# Mutations in a minibinder against a DUF1573 domain-containing protein

The starting design is a 92-residue minibinder that lays a strand and a helix against its target, a DUF1573 domain-containing protein from Flammeovirgaceae.

Target sequence: MKIITKYILLFSLFLLTSLSHAQENEEDWQELSIQDGVEFVWMKTSSKISGNLNVVIKVKNTNPYKVFVAFEPTFICSEDKEENQPKEEIYLEADTEPSLHSFRVCTLENEPSVELKNLIIRKEN

Starting binder sequence: MRWRIYIEYRKGNKPKPIYIDSSDEEFLLDAIEVAIDELRKKGILDFYIYGVNDETDPEETEKMRKVLERLKELVKEFFDDASVFFAEIESR

Modelled complex:
Amino acid sequence: MKIITKYILLFSLFLLTSLSHAQENEEDWQELSIQDGVEFVWMKTSSKISGNLNVVIKVKNTNPYKVFVAFEPTFICSEDKEENQPKEEIYLEADTEPSLHSFRVCTLENEPSVELKNLIIRKEN
Amino acid sequence: MRWRIYIEYRKGNKPKPIYIDSSDEEFLLDAIEVAIDELRKKGILDFYIYGVNDETDPEETEKMRKVLERLKELVKEFFDDASVFFAEIESR
């Protein structure tokens, strides 16, 4: 094993230990909505790639059938500031294949809140 | 234009895709990073990332290619000897 690889493995092991503690008791995902067997959760995250603070919405179909989902996320950054996002439209297969949707919103505010407007969930054949 | 990224892994004999859709390159990268972190939390280190582009615009296709290249470099940094496979773009 190369010396650089050993250092990377040690660093990775340290990171995995930290993540394990967070994963076991603290999920960053917050419940947003559960409707018609479709679960919506969200979290605020910091990207290592872009350096941005973002909001990610995860959509999960718990139905035994395919669904069409459409929604318009609205982010409330403060009492005086809302950031609306374009409509998202997705098809989710049965047996839960999550869809992730990321948004760069409220970049200077600490705690956005999220609303889903015009939510449509339709069973597909 | 909508860009669709799939991160596909296997559980048993069945492929399991994670779907990511966005019209913005920066948002795609952020969502893909979250998906990779979710897989790592589950101990999944073998997965396949590919983009699907229903658009024929070459400029949008090149943007997707660049996103996949940046993702490839990020994954290499954390998964030096992982069995991660990348495809740039699949037309459908």

The binder's second strand pairs with the target through backbone hydrogen bonds from Tyr19 to target Pro98 and Leu100. Its first helix crosses the neighboring sheet, where Asp30 and Glu33 hydrogen bond to target Ser47 and Val34 packs against target Trp29, Met43, Val56 and Leu100. Binder Arg2 and Glu38 form salt bridges with target Glu88 and Lys58, respectively.

All structures and binding outcomes here are predictions from modeled interfaces, not measurements. Each design mutates the baseline, the best binder up to that point, and is compared with it.

## 1. Phe78Glu

Phe78Glu, in the binder's second helix, makes predicted binding weaker. The phenylalanine only grazes target Lys48, and with glutamate the binder cannot be placed with confidence. A charge may be poorly tolerated near hydrophobic target Ile49, despite the nearby lysine.

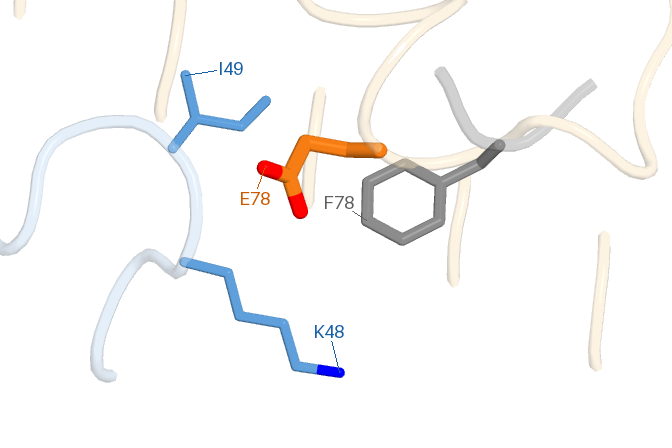
Phe78Glu beside target Lys48 and Ile49, with the old side chain gray, the new one orange and target residues blue. Here and below, any dashes link polar atoms that lie close in one sampled model; the description keeps to bonds found in a majority of the models.

## 2. Asp21Ala

With Asp21Ala in the second strand, predicted binding is stronger. The aspartate sits close to target Glu88, another negative charge, whereas the alanine forms backbone hydrogen bonds with target Leu100 and Ser102. Binder Ser22 also engages target Ser102, and Ile18 packs against target Glu97. Removing the repulsion probably lets the strands pair further along their length. This design becomes the baseline.

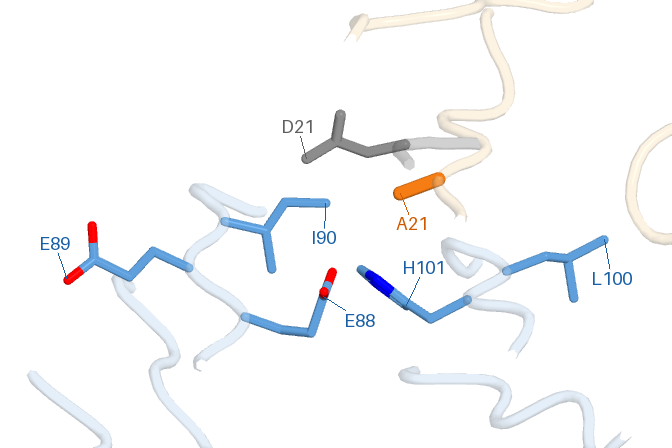
Asp21Ala with target Glu88, Ile90, Leu100 and His101.

## 3. Pro15Leu

Predicted binding is weaker with Pro15Leu, early in the second strand. Neither residue touches the target consistently, although binder Ser22 loses its packing against target Ser102. The contacts offer no direct explanation.

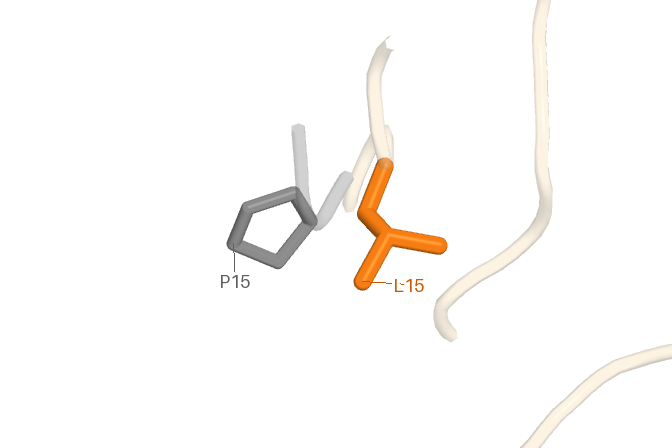
Pro15Leu, with no target residue close enough to be drawn.

## 4. Tyr19Arg

Tyr19Arg gives weaker predicted binding. Arginine keeps the backbone hydrogen bond to target Leu100 but loses the ring's packing against target Ile90, Ser99 and His101. The salt bridge from binder Arg2 to target Glu88 also disappears. In this baseline, strand pairing alone seems unable to make up for the lost packing.

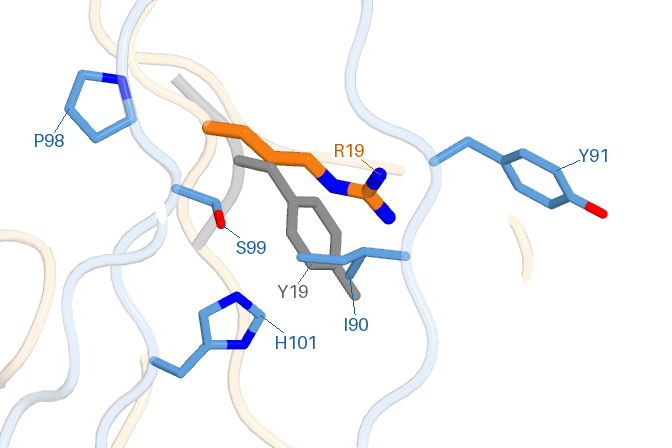
Tyr19Arg with target Ile90, Ser99 and His101.

## 5. Ile18Arg, Asp24Tyr and Lys41Val

Combining Ile18Arg, Asp24Tyr and Lys41Val makes predicted binding much weaker. In the baseline, Ile18 packs against target Glu97, loop residue Asp24 forms a salt bridge with target Arg104, and Lys41 has no consistent contact. Tyrosine cannot supply that bridge, but the new arrangement is too uncertain to single out a cause.

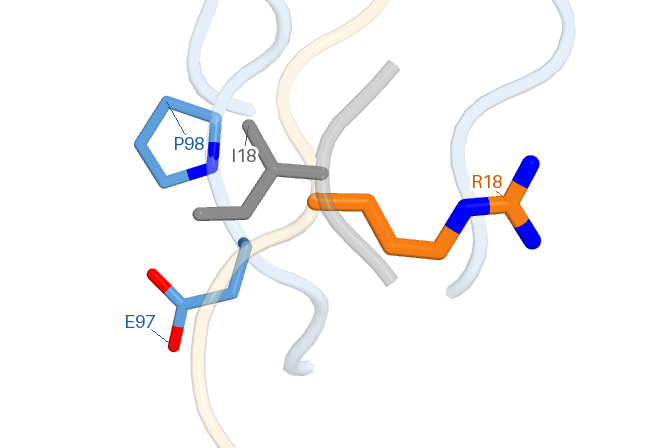
Ile18Arg, laid onto the earlier design's pose, with target Glu97 and Pro98.

## 6. Tyr19Asn, Asp24Val and Phe27Met

For Tyr19Asn, Asp24Val and Phe27Met together, predicted binding is weaker. Asn19 keeps the strand pairing and packs against target Ser99, but no longer against Ile90 or His101. Val24 gives up the salt bridge to target Arg104. In the first helix, Met27 trades target Asn52, Asn54 and Arg104 for Ser102 and Phe103. Any of these changes could contribute.

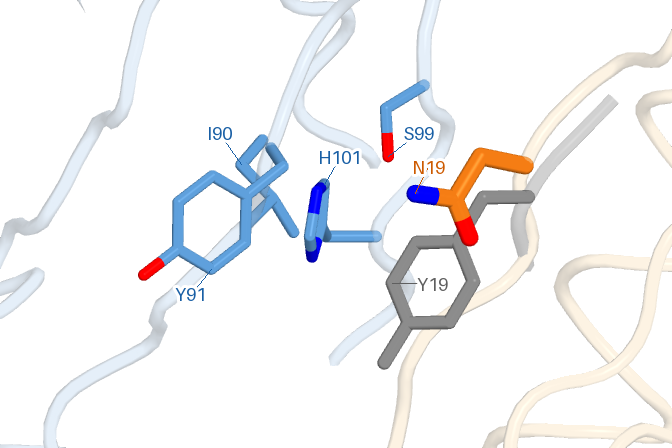
Tyr19Asn with target Ile90, Tyr91, Ser99 and His101.

## 7. Tyr19Gly, Glu33Leu and Glu38Leu

Much weaker predicted binding follows Tyr19Gly, Glu33Leu and Glu38Leu. The binder shifts, and Gly19 loses both the ring's packing and the backbone bond to target Leu100. The leucines reach target Ile49 and Val56, but give up Glu33's hydrogen bonds to target Ser47 and Lys48 and Glu38's salt bridge to target Lys58. The new hydrophobic contacts apparently cannot offset the combined losses.

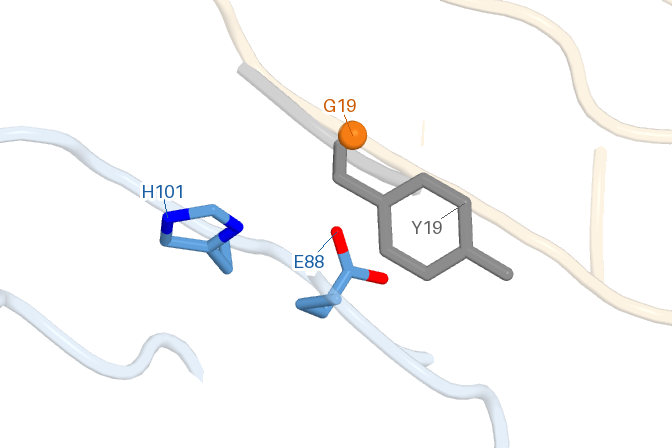
Tyr19Gly, with the old binder laid onto the new pose, near target Glu88 and His101.

## 8. Tyr9Ala, Phe27Tyr, Ala31Gly and Phe78Trp

The design carrying Tyr9Ala, Phe27Tyr, Ala31Gly and Phe78Trp has much weaker predicted binding. In the first strand, Ala9 loses the tyrosine's hydrogen bond and packing with target Glu97. Tyr27 leaves target Asn52 and Asn54 for Ser102 and Phe103 while keeping Arg104. Gly31, like the alanine, only brushes the target, and Trp78 adds target Lys48 to the existing Ile49 contact. The lost Glu97 contact and a more flexible helix are both plausible costs.

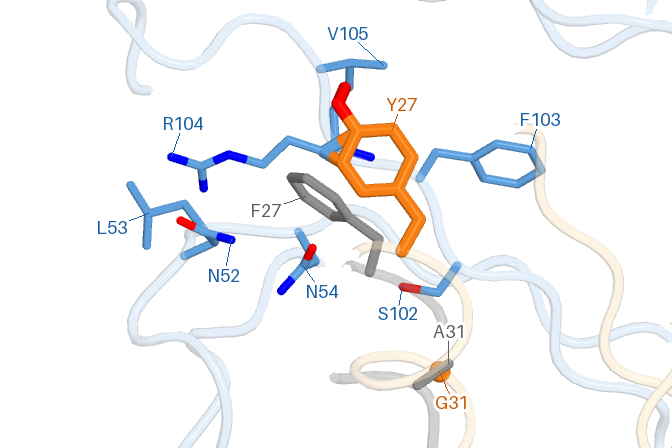
Phe27Tyr and Ala31Gly with target Asn52, Asn54, Ser102, Phe103 and Arg104.

## 9. Pro17Gln, Asp24Trp and Glu38Asp

Predicted binding is much weaker with Pro17Gln, Asp24Trp and Glu38Asp. Pro17 lies only loosely against target Thr96 and Glu97, while Asp24 and Glu38 pair with target Arg104 and Lys58. Tryptophan removes a charge and the shorter aspartate may not reach its partner, though no reliable placement emerges to support either explanation.

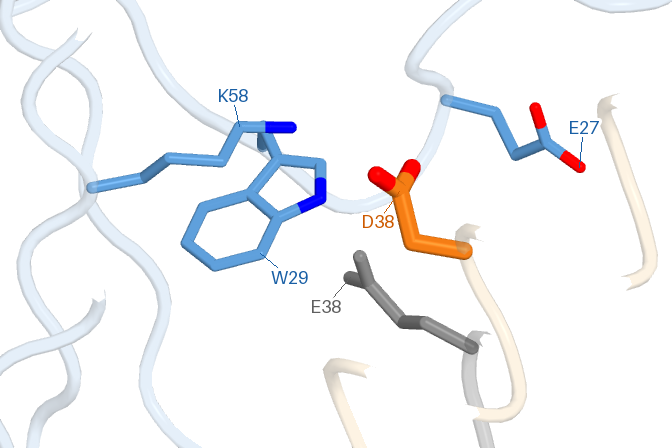
Glu38Asp with target Glu27, Trp29 and Lys58.

## 10. Arg2Lys, Tyr9Arg, Ala21Thr and Phe79Tyr

Arg2Lys, Tyr9Arg, Ala21Thr and Phe79Tyr jointly make predicted binding much weaker. Lys2 preserves the salt bridge to target Glu88, and Tyr79 merely skims target Lys48 and Ile49. Arg9 loses contact with target Glu97 despite its complementary charge. Thr21 loses the backbone bonds to target Leu100 and Ser102, which suggests, without isolating the effect, that a branched side chain fits poorly here.

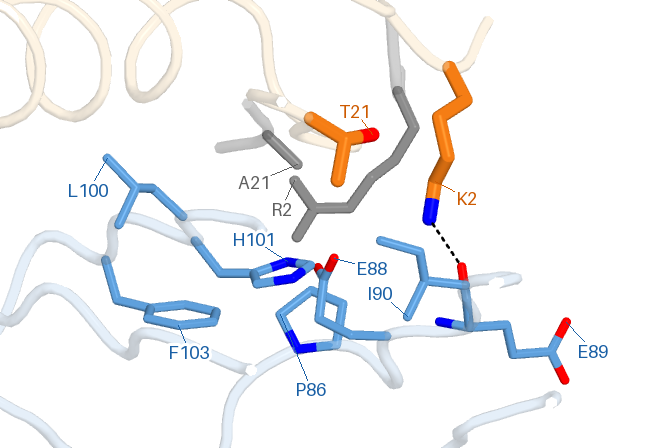
Ala21Thr and Arg2Lys with target Glu88, Leu100, His101 and Phe103.

## 11. Ala31Gly

On its own, Ala31Gly yields weaker predicted binding. Both residues make only marginal contact near target Ser102, but binder Ser22 stops packing against that serine. Glycine favors helices less than alanine does, so it may loosen this part of the binder.

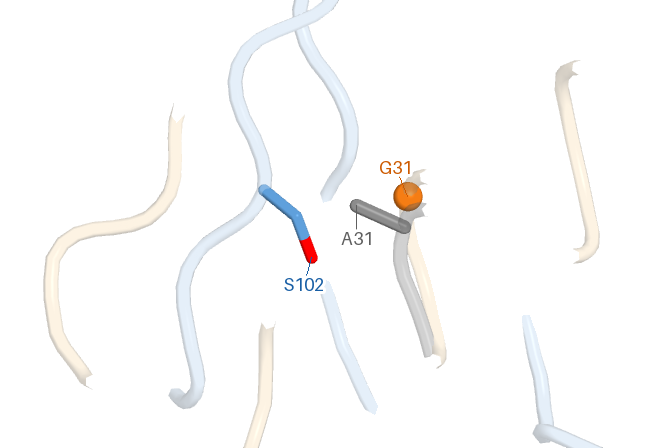
Ala31Gly beside target Ser102.

## 12. Arg2Ser, Pro17Tyr, Ile20Arg and Phe79Leu

With Arg2Ser, Pro17Tyr, Ile20Arg and Phe79Leu, predicted binding is much weaker. Serine cannot replace Arg2's salt bridge to target Glu88, and Arg20 puts a charge where isoleucine packs against target Leu100. Pro17 and Phe79 have little or no target contact to lose. The modeled pose is unreliable, so the cause remains open.

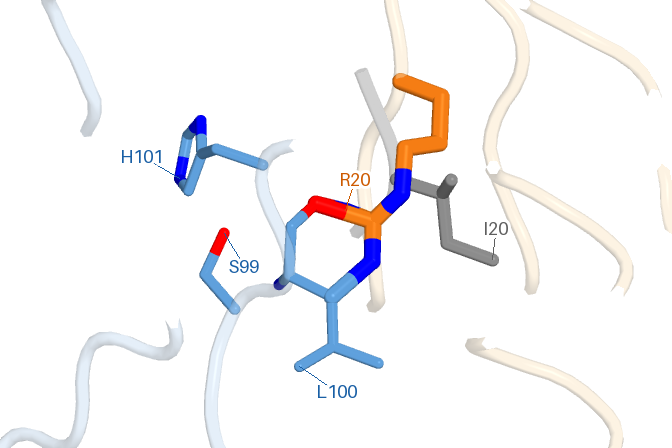
Ile20Arg with target Ser99, Leu100 and His101.

## 13. Glu26Asp, Phe27Ala and Ser91Val

Glu26Asp, Phe27Ala and Ser91Val make predicted binding much stronger. Asp26 replaces a hydrogen bond to target Asn52 with bonds to target Ser47, Ser50 and Asn54, while binder Asp30 turns from those serines to target Thr45. Ala27 packs against target Asn54, Ser102 and Phe103, and its backbone hydrogen bonds to Ser102. Position 91 remains without a consistent contact.

Shorter side chains may let the start of the helix settle closer to the sheet, although no mutation is tested alone. All three enter the baseline.

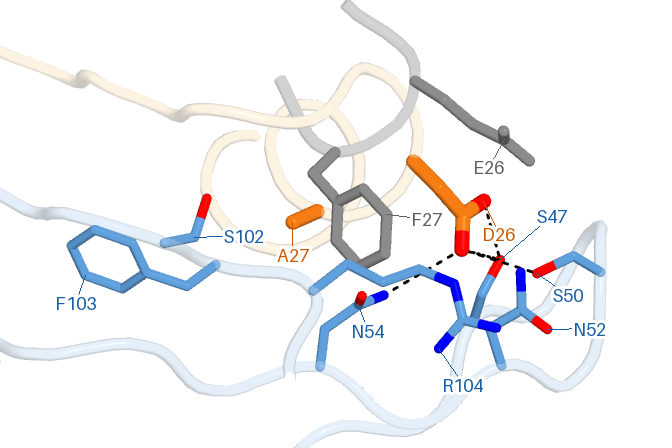
Phe27Ala and Glu26Asp with target Ser47, Ser50, Asn54, Ser102 and Phe103.

## 14. Leu74Met

Leu74Met leaves predicted binding about the same. Methionine loses the leucine's packing against target Ile49, suggesting that this contact from the second helix contributes little. The baseline keeps leucine.

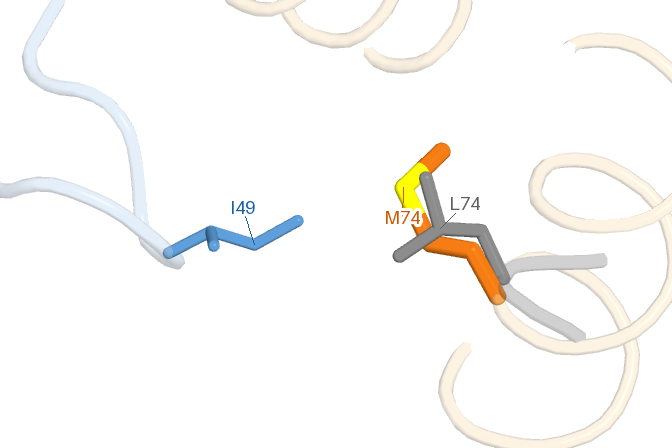
Leu74Met beside target Ile49.

## 15. Lys16Arg, Asp30Ser, Lys42Arg and Asn53Ala

Predicted binding is stronger with Lys16Arg, Asp30Ser, Lys42Arg and Asn53Ala. Arg16 keeps the lysine's bonds to target Asp95, packs against it and adds a salt bridge to target Glu97. Ser30 gives up target Thr45 and Ser47 but retains the hydrogen bond to Asn54 and now packs there. Arg42 preserves a salt bridge to target Glu97, and position 53 has no steady contact either way.

Arginine's broad charged group may suit this acidic patch, but the gain belongs to the set. All four mutations are carried forward.

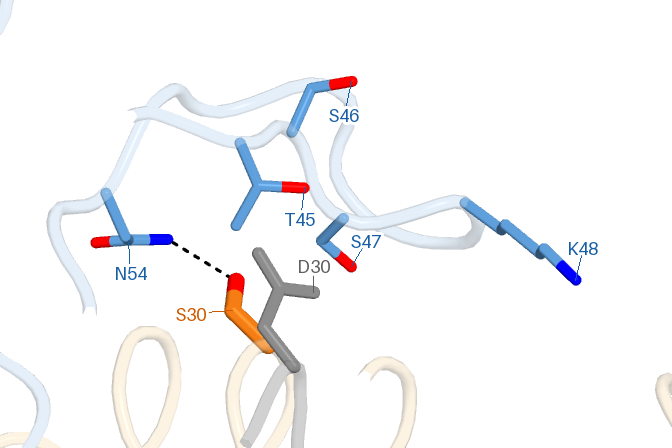
Asp30Ser with target Thr45, Ser47 and Asn54.

## 16. Ile20Val, Ser22Arg, Arg42Lys and Phe78Met

Together, Ile20Val, Ser22Arg, Arg42Lys and Phe78Met give much weaker predicted binding. The shorter Val20 scarcely reaches target Leu100, and Arg22 loses the serine's hydrogen bonds and packing with target Ser102. Lys42 makes no steady bridge to target Glu97, and Met78 moves from target Ile49 to Lys48. The losses along the paired strand are a plausible cause, since lysine at 42 serves in earlier baselines.

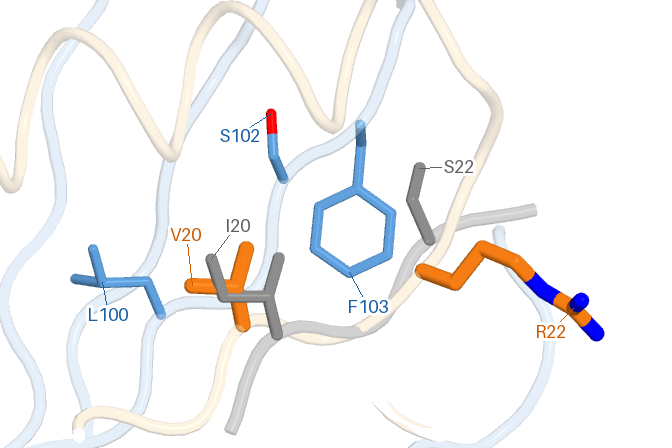
Ser22Arg and Ile20Val with target Leu100, Ser102 and Phe103.

## 17. Tyr19Arg

Tyr19Arg, applied to the current baseline, leaves predicted binding essentially unchanged. Unlike in design 4, the arginine packs against target Ile90 and Ser99 and hydrogen bonds to target Thr96. It keeps the backbone bond to target Leu100, though not the His101 contact. The cost of this mutation thus seems to depend on whether its surroundings let it pack. Tyrosine is retained.

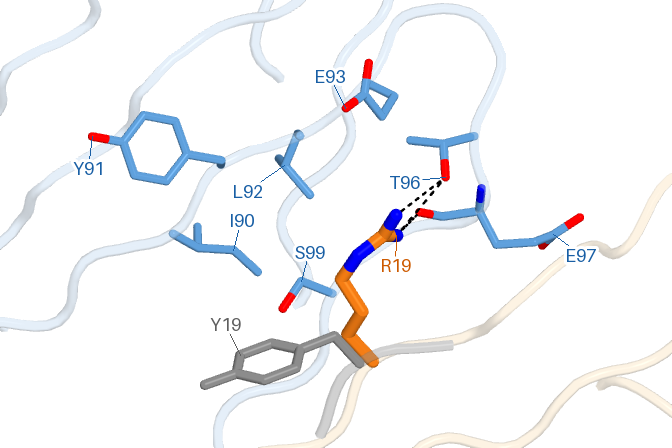
Tyr19Arg with target Ile90, Thr96 and Ser99.

## 18. Arg2Lys, Ile20Leu, Leu28Lys and Phe78Tyr

The combination of Arg2Lys, Ile20Leu, Leu28Lys and Phe78Tyr makes predicted binding weaker. Leu20 still packs against target Leu100, and Tyr78 contacts target Lys48 as well as Ile49. However, Lys2 loses the salt bridge to target Glu88. Lys28 and binder Ser22 both lack the baseline's hydrogen bonds to target Ser102, and a new backbone bond there from binder Ser23 apparently does not compensate.

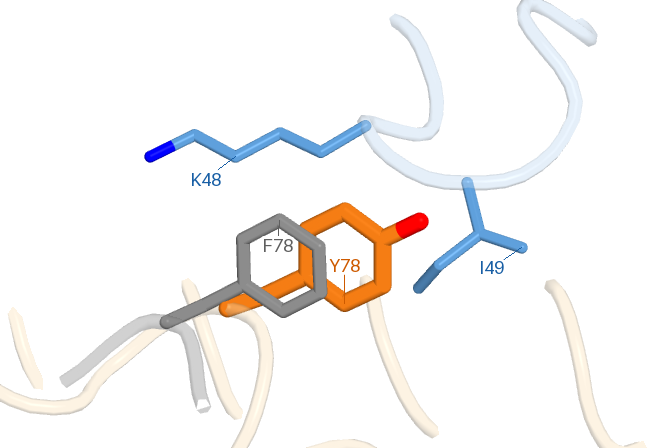
Phe78Tyr beside target Lys48 and Ile49.

## The final design and what the target wants

Design 15 is the best overall, with a confidently modeled interface and much stronger predicted binding than the start. It carries Lys16Arg, Asp21Ala, Glu26Asp, Phe27Ala, Asp30Ser, Lys42Arg, Asn53Ala and Ser91Val.

Final binder sequence: MRWRIYIEYRKGNKPRPIYIASSDEDALLSAIEVAIDELRKRGILDFYIYGVADETDPEETEKMRKVLERLKELVKEFFDDASVFFAEIEVR

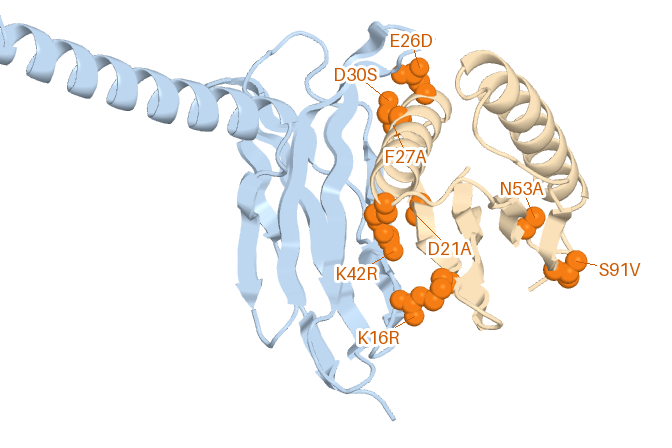
The final complex, with the target pale blue, the binder pale orange and side chains that differ from the start as orange spheres.

The predictions favor a binder strand paired with target Leu100 through Ser102. That strand works best with a side chain at 19 long enough to pack against target Ile90, isoleucine at 20, alanine at 21 and serine at 22. Of these, the alanine has the clearest support, as its introduction alone strengthens predicted binding.

On the first helix, the predictions favor short residues near target Asn54 and Ser102: Asp26, Ala27, Ser30 and Ala31. Farther along, Glu33 bonds to target Ser47 and Lys48, hydrophobic Val34 meets target Trp29 and Met43, and Glu38 pairs with target Lys58. Around the edges, binder Arg2, Arg16 and Arg42 complement target Glu88, Asp95 and Glu97, with Tyr9 also engaging Glu97 and Phe78 covering target Ile49. Many of these preferences rest on combined mutations or on contacts alone.

The predictions disfavor an acidic residue at 21 or 78, glycine at 31, leucine in place of Pro15, and combinations that disturb the strand pairing or strip away the surrounding salt bridges.